The target was the Sce7726 family protein from Acinetobacter.

Target sequence: MTLLNDAEIRPQLISWLNGKAIKPQMILNEVTISDGSARPDIIAIYSYSHCYEIKGDNDQIERISKQLAYYQASFKKNTLITTHKHLKKALELLPSFWGIIVAIPLDNRSIIFKYARKSSYNPSYRKDIASKILWKEEMQKLLKKKSISFNSRSTRFDLIELIKSSSTSNEVDEFVCNSLLNRKISQHI

Starting binder: SKEEDRLEMEFLDAVVALAVKAHREGMTQDEIMAEFDKIVAKNSGASPVFKEAGRIFLDLKLQ

Computed backbone of the complex, before any changes:
Amino acid sequence: MTLLNDAEIRPQLISWLNGKAIKPQMILNEVTISDGSARPDIIAIYSYSHCYEIKGDNDQIERISKQLAYYQASFKKNTLITTHKHLKKALELLPSFWGIIVAIPLDNRSIIFKYARKSSYNPSYRKDIASKILWKEEMQKLLKKKSISFNSRSTRFDLIELIKSSSTSNEVDEFVCNSLLNRKISQHI
Amino acid sequence: SKEEDRLEMEFLDAVVALAVKAHREGMTQDEIMAEFDKIVAKNSGASPVFKEAGRIFLDLKLQ
Repeated sequence: MTLLNDAEIRPQLISWLNGKAIKPQMILNEVTISDGSARPDIIAIYSYSHCYEIKGDNDQIERISKQLAYYQASFKKNTLITTHKHLKKALELLPSFWGIIVAIPLDNRSIIFKYARKSSYNPSYRKDIASKILWKEEMQKLLKKKSISFNSRSTRFDLIELIKSSSTSNEVDEFVCNSLLNRKISQHI
Repeated sequence: SKEEDRLEMEFLDAVVALAVKAHREGMTQDEIMAEFDKIVAKNSGASPVFKEAGRIFLDLKLQ
């Protein structure tokens, strides 16, 4: 009997995503967002942000939309990776803009991934929530790029309000993606 | 309903089993389509949502 949990799914999912024809520029594992209130499993950086959440055989998914409601608003696309046992409930419980992928174990412990539903752009994207991913200095950089004045004593909250009123959702998402890429490039030799 | 839930689970179980078989045996699109059509015929009460999910799951194109 093969039970699939996060530990079995996650490494092969990352490999699968990096092996596709259109692949992410970077994959981030368990990045804390929303001032430490949320920790999505995987953030894949394309020209836009894509959150992947993993729910294995032993996870409960009955309250998944409530569990994910807050931080799903930070990403342009969201996809659940789950198992055969949870597929029916996933199709019923997740908003239609969520993608659904099923991890299927094979005899040799390898996993194949099959779409049950493709994701679409998130209609519930929130610029203020997504902006919380940025460091204060990154928020200032975005505002400077848009020629928006701010006080040197402005708080993160003040800067987020300025970003919200001056930027489109696509502009915020793109800048968040570029900021995350720049952080990881700076950390590598 | 309970009967509707059971039929939907039977449909999804059959689709998953077909996906595994297709992978193991290297089935062609035409072979997968033929087997999928049999699954749909046996589960004629499955909702359009689950039938479409099955088509996507098996990577079958619309005709």

All structures and outcomes here are computed predictions rather than measurements, and real binding may differ.

## Design 1: Phe57 to Tyr

Phe57, in the binder's third helix, lay against the target's Val102, Ile104, Lys114 and Ala116 and shared a backbone hydrogen bond with its Tyr115. The Tyr57 variant was predicted to bind far worse than the starting binder, which remained the working design. It could not be placed reliably on the target. Tyrosine adds only a hydroxyl, so this largely nonpolar site probably lacked either room or a hydrogen-bond partner for it.

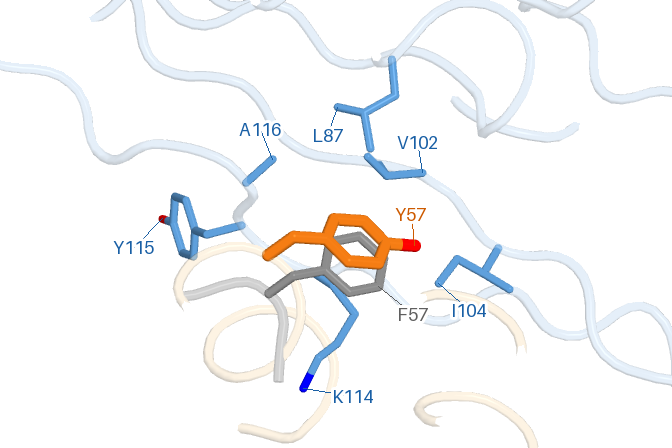
Phe57 to Tyr overlaid on the earlier pose, with the old side chain gray, the new one orange and target residues blue, including Val102, Ile104 and Ala116. Only one of the repeated predictions is pictured each time, with dashes for its possible hydrogen bonds; some don't hold up in repeat predictions, and the text doesn't count them.

## Design 2: Arg24 to Asp

The binder's Arg24, in the first helix, formed a salt bridge with target Asp107. With Asp there, recognition of the target was expected to deteriorate sharply. No dependable complex emerged, but the charge reversal would plausibly have turned an attraction into repulsion between two carboxylates.

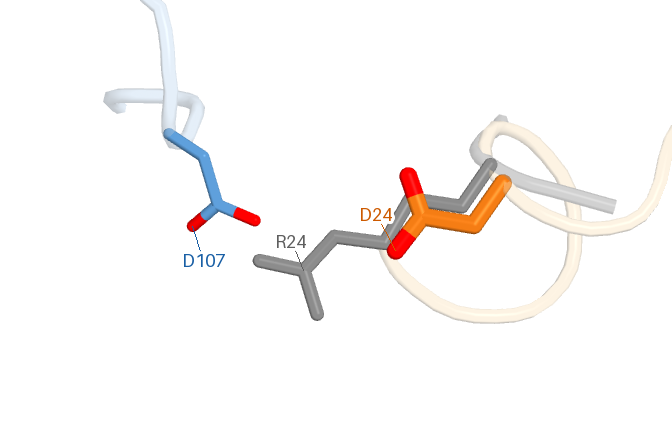
Arg24 to Asp on the earlier pose, beside target Asp107.

## Design 3: Glu8 to Arg

Glu8, early in the binder's first helix, rested on target Lys88 and formed a salt bridge with it, while sitting near the like-charged target Glu92. Given Arg at this position, predicted binding dropped. The binder's placement became uncertain. Arginine might have suited Glu92, but losing the pairing with Lys88 probably cost more.

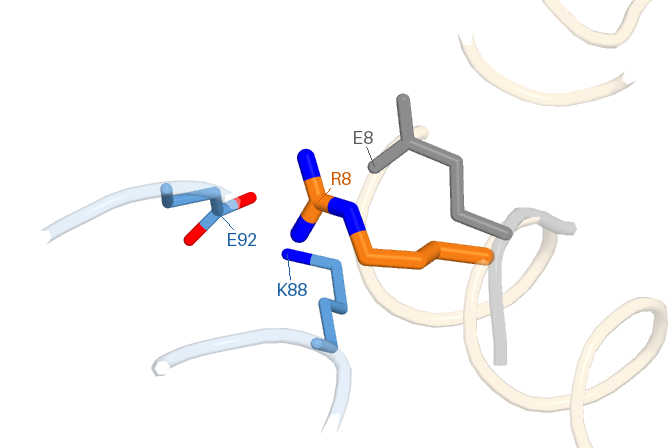
Glu8 to Arg on the earlier pose, with target Lys88 and Glu92.

## Design 4: His23 to Gln

His23, in the binder's first helix, leaned on the target's Leu106 and Ile112. Introducing Gln gave much looser binding in the prediction, with no trustworthy arrangement to inspect. A flexible, polar amide may have covered these two hydrophobic side chains less well than the flat ring did.

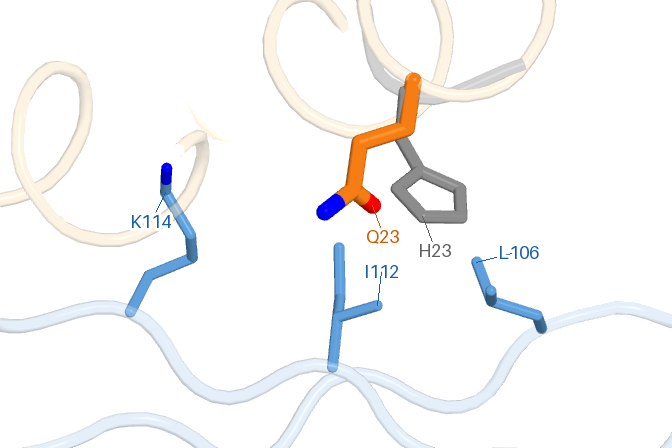
His23 to Gln on the earlier pose, near target Leu106, Ile112 and Lys114.

## Design 5: His23 to Glu

Here the same binder histidine, over target Leu106 and Ile112, became an acid. The Glu23 variant was computed to bind the target far worse. Its contacts could not be established, though a carboxylate would likely have paid heavily for shedding water beside nonpolar residues.

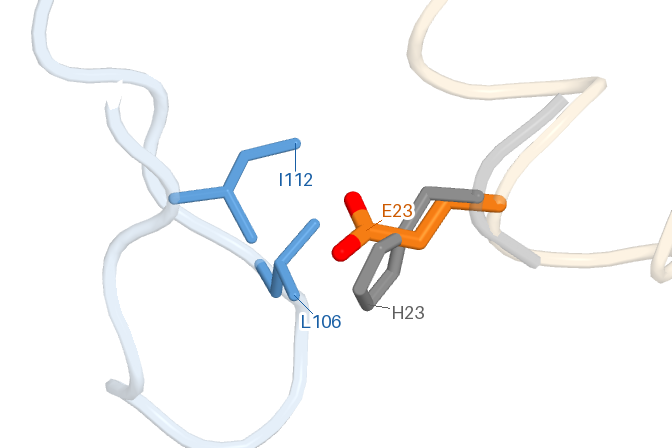
His23 to Glu on the earlier pose, with target Leu106 and Ile112.

## Design 6: Ala19 to Ser

Ala19, in the binder's first helix, had no consistent contact with the target. With Ser in its place, modelled recognition deteriorated greatly, and the binder had no clear position. The contacts did not explain this. Serine favors helices less than alanine does, so the cause may have lain in the binder's own fold.

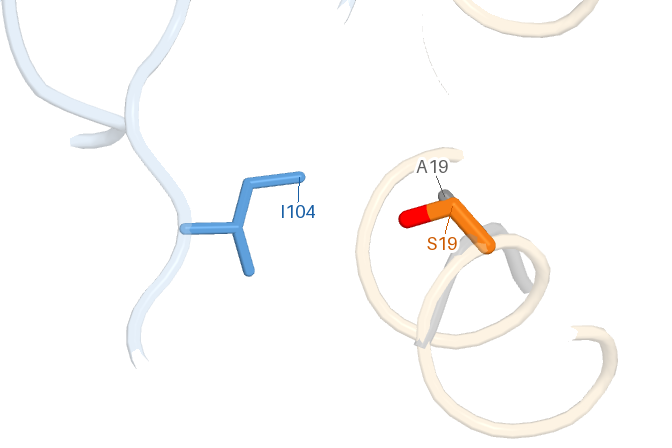
Ala19 to Ser on the earlier pose, with target Ile104.

## Design 7: Leu12 to Tyr

Leu12, midway along the binder's first helix, touched the target's Leu87 and Lys88. Predicted binding fell steeply with Tyr there, and the docking was unreliable. The larger ring and its hydroxyl may not have fitted a space that accommodated leucine.

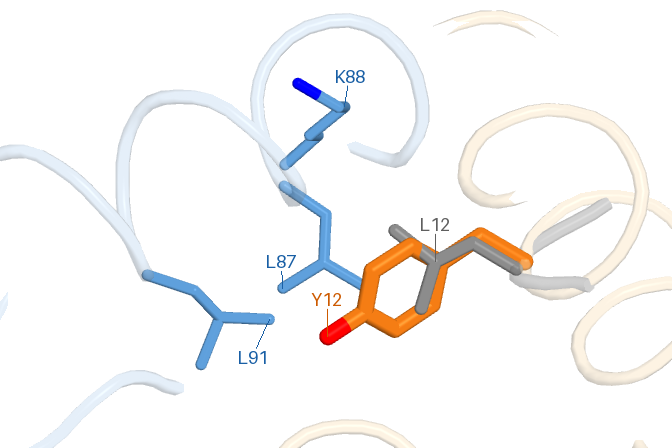
Leu12 to Tyr on the earlier pose, among target Leu87, Lys88 and Leu91.

## Design 8: His23 to Met

This change put a flexible, nonpolar chain where the binder's His23 met target Leu106 and Ile112. What followed was much looser computed binding, without a well-defined complex. Since Gln and Glu had also fared badly, polarity alone seemed an insufficient explanation, and the shape or rigidity of the ring probably mattered.

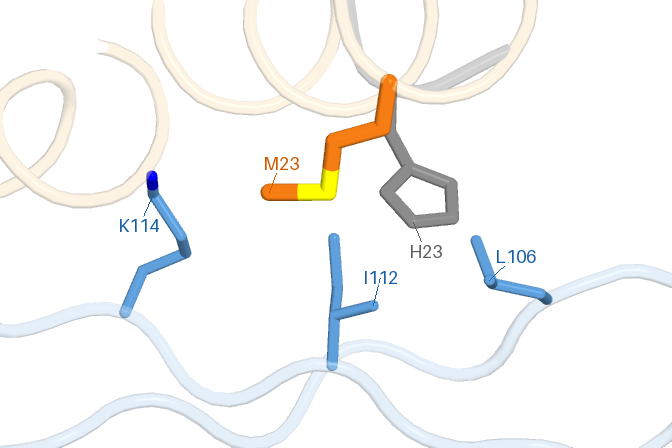
His23 to Met on the earlier pose, near target Leu106, Ile112 and Lys114.

## Design 9: Leu12 to Asp

The binder's Leu12, against target Leu87 and Lys88, was exchanged for a short acid. The Asp12 variant was predicted to bind far worse and gave no credible pose. Any attraction to the lysine was presumably outweighed by lost hydrophobic contact and aspartate's poor fit to a helix.

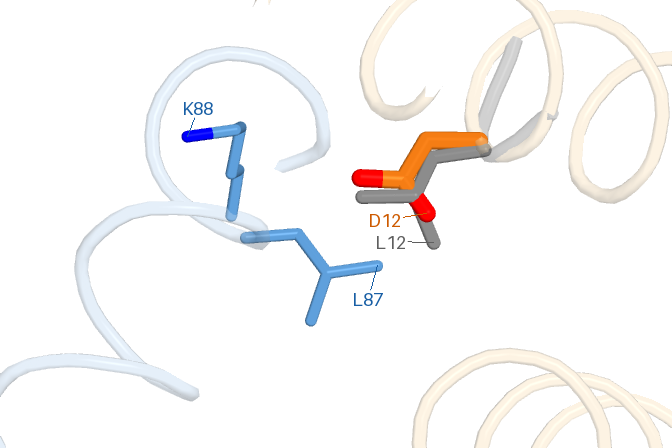
Leu12 to Asp on the earlier pose, with target Leu87 and Lys88.

## Design 10: Val16 to Glu

Val16, one turn beyond Leu12 on the binder's first helix, sat against target His84. Once it became Glu, recognition was expected to deteriorate severely. The new geometry was unresolved, but a longer, charged side chain probably suited this spot poorly, with the target's nonpolar Ile104 nearby.

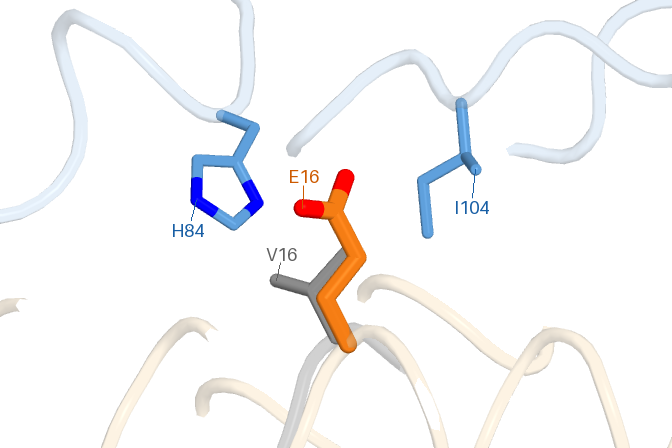
Val16 to Glu on the earlier pose, with target His84 and Ile104.

## Design 11: Leu12 to Asn

A neutral amide replaced the binder leucine that contacted target Leu87 and Lys88. Modelled binding dropped a long way, leaving no reliable contacts to read. Together with Asp and Tyr, this suggested that the position needed a nonpolar side chain of about leucine's size, and that avoiding charge was not enough.

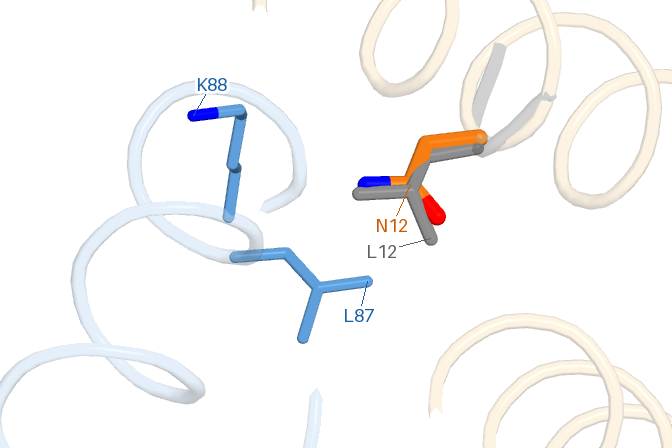
Leu12 to Asn on the earlier pose, beside target Leu87 and Lys88.

## Design 12: Phe57 to Met

The binder's Phe57 ring, lying among target Val102, Ile104, Lys114 and Ala116, gave way to an unbranched chain. Introducing Met produced much tighter predicted binding, and this became the working design.

Met57 kept the contacts with target Val102, Lys114 and Ala116 and the backbone hydrogen bond with Tyr115, while trading Ile104 for Leu87. Elsewhere, binder Val16 picked up target Ile104, and binder Ala53 reached target Ala116. Methionine is hydrophobic but can bend, so it may have let both helices settle in a way that the rigid Phe and Tyr rings prevented.

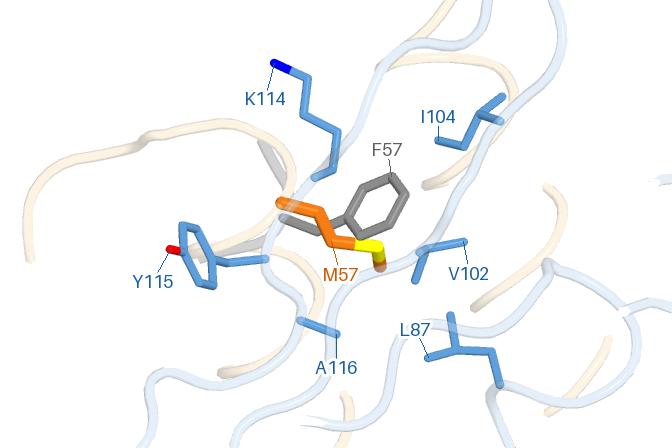
Phe57 to Met among target Leu87, Val102, Ile104, Lys114, Tyr115 and Ala116.

## Design 13: His23 to Asp

With Met57 in place, the binder histidine facing target Leu106 and Ile112 was changed to Asp. This variant was computed to bind far worse than the working design, and its position on the target was unclear. As with the other replacements here, loss of the ring was a likely cause, perhaps compounded by the charge.

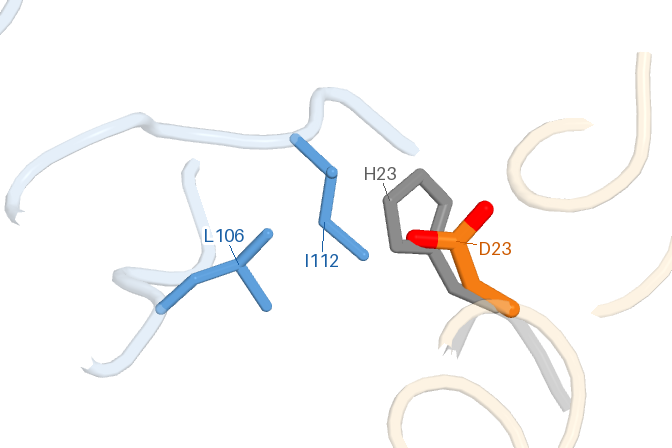
His23 to Asp on the earlier pose, with target Leu106 and Ile112.

## Design 14: Ile56 to Asn

Ile56, in the binder's third helix, touched target Tyr115 and Ala116. With Asn there, recognition was predicted to improve, and the change joined Met57 in the working design.

Asn56 stayed against target Ala116 and formed a hydrogen bond to its backbone. Binder Val49 also met target Leu91, binder Leu62 met target Lys118, and binder Gln63 gained a backbone hydrogen bond with target Lys20. The amide probably helped by satisfying a backbone group on the target's strand, which isoleucine's side chain cannot do.

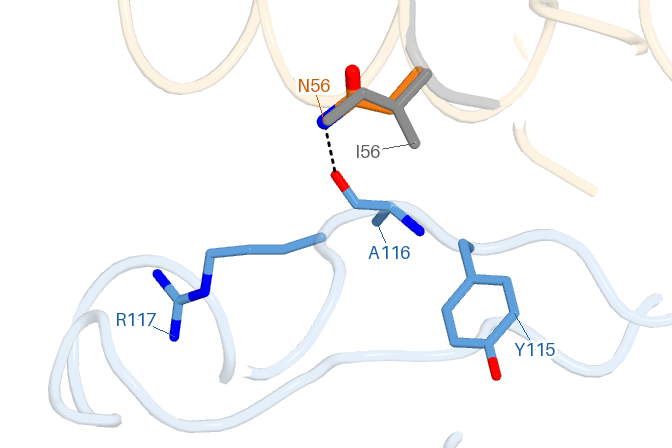
Ile56 to Asn beside target Tyr115, Ala116 and Arg117.

## Design 15: Phe50 to Ile

Phe50, in the binder's third helix, lay across the target's helical Lys88 and Leu91. Given Ile, computed binding rose, and the working design took this on alongside Asn56 and Met57.

Ile50 retained only the Lys88 contact. Binder Met9 gained target Lys85, and binder Glu8 no longer sat close to target Glu92. Packing was lost between binder Asp5 and target Lys88, and between binder Ala53 and target Leu91. The smaller side chain may have allowed a shift that eased charge repulsion enough to repay those losses.

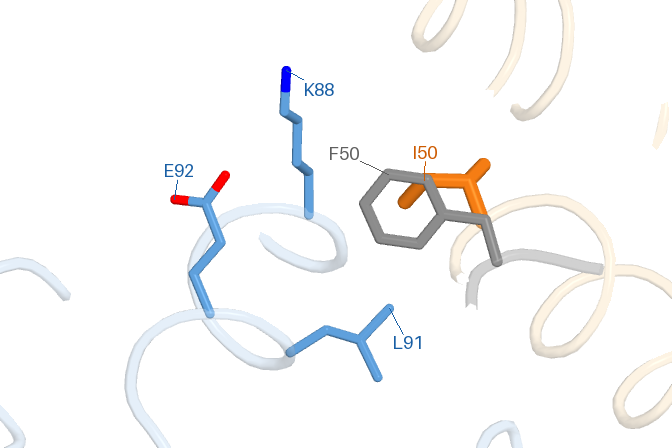
Phe50 to Ile with target Lys88, Leu91 and Glu92.

## Design 16: Gln63 to Ala

Gln63, at the tip of the binder's tail, touched target Lys114 and Tyr115 and hydrogen-bonded to the latter's backbone. Introducing Ala left predicted binding about steady, so the working design kept Gln. Ala63 only grazed target Lys20, while binder Leu62 gained target Tyr115 and lost its backbone hydrogen bond with target Lys118. The tail apparently rearranged enough to compensate.

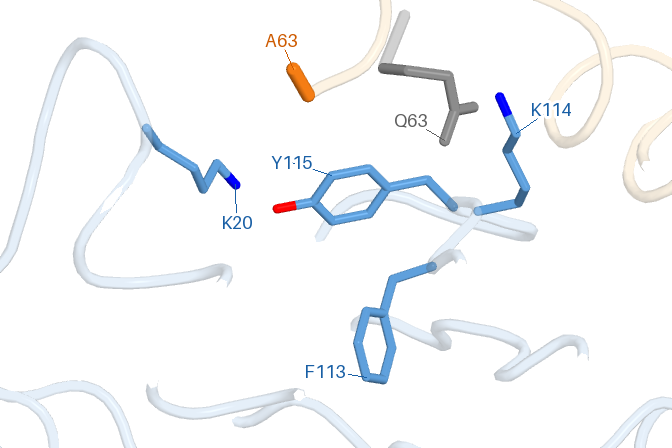
Gln63 to Ala with target Lys20, Phe113, Lys114 and Tyr115.

## Design 17: Gln63 to Val

The same binder glutamine, against target Lys114 and Tyr115, became a small branched residue. The Val63 variant was expected to bind about as well and was not carried forward. Val63 made a backbone hydrogen bond with target Lys118 as binder Leu62 lost its own and came against target Tyr115. This again suggested a tail with several comparable arrangements.

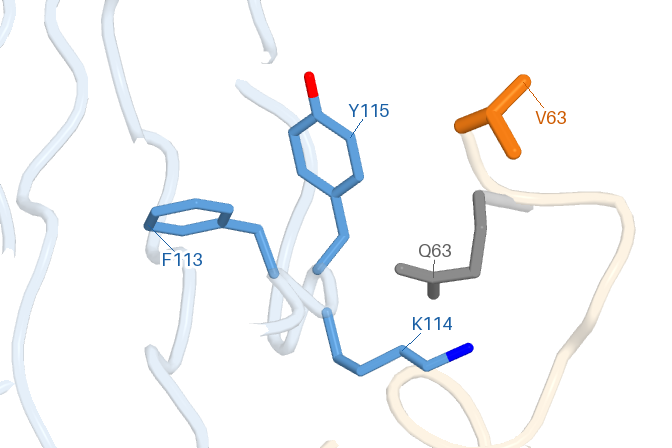
Gln63 to Val near target Phe113, Lys114 and Tyr115.

## Design 18: Val49 to Thr

Val49, early in the binder's third helix, contacted target Leu91. With Thr, modelled recognition continued essentially unaltered, and the working design kept Val. Thr49 still touched Leu91, and binder Leu62 added a contact with target Tyr115. Threonine's similar branched shape probably preserved the fit.

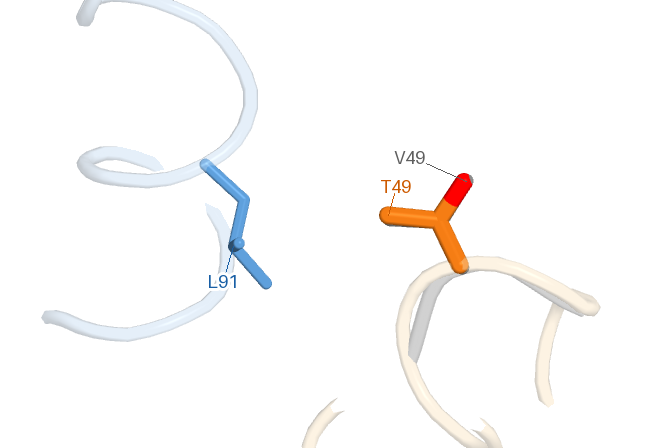
Val49 to Thr beside target Leu91.

## The best design and what the target wants

The best design combined Phe50 to Ile, Ile56 to Asn and Phe57 to Met. It was predicted to bind far better than the start, with a confidently modelled interface.

Final binder: SKEEDRLEMEFLDAVVALAVKAHREGMTQDEIMAEFDKIVAKNSGASPVIKEAGRNMLDLKLQ

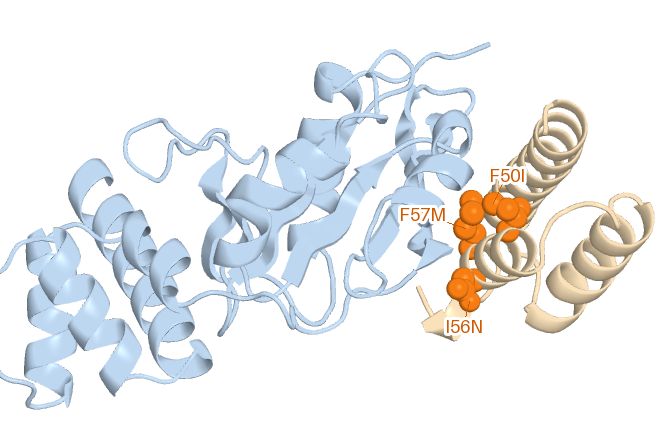
The whole final complex, with the target pale blue, the binder pale orange and side chains that differ from the start as orange spheres.

On the binder's third helix, the predictions favor flexible, nonpolar Met57 against the target's strands, Asn56 to hydrogen-bond with the backbone of target Ala116, and compact Ile50 against target Lys88. On the first helix, they favor nonpolar Leu12 and Val16 around target His84, Leu87 and Ile104, alanine at position 19, and the His23 ring over target Leu106 and Ile112. They also favor keeping binder Glu8 paired with target Lys88.

The changes to avoid, by these predictions, are Tyr at binder position 12 or 57, polar or acidic replacements for Leu12, an acid at 16, Ser at 19, loss of His23, and charge reversal at 8 or 24, although the Arg24 salt bridge was absent from the final interface. Binder positions 49 and 63 look more forgiving, at least toward the small side chains tried.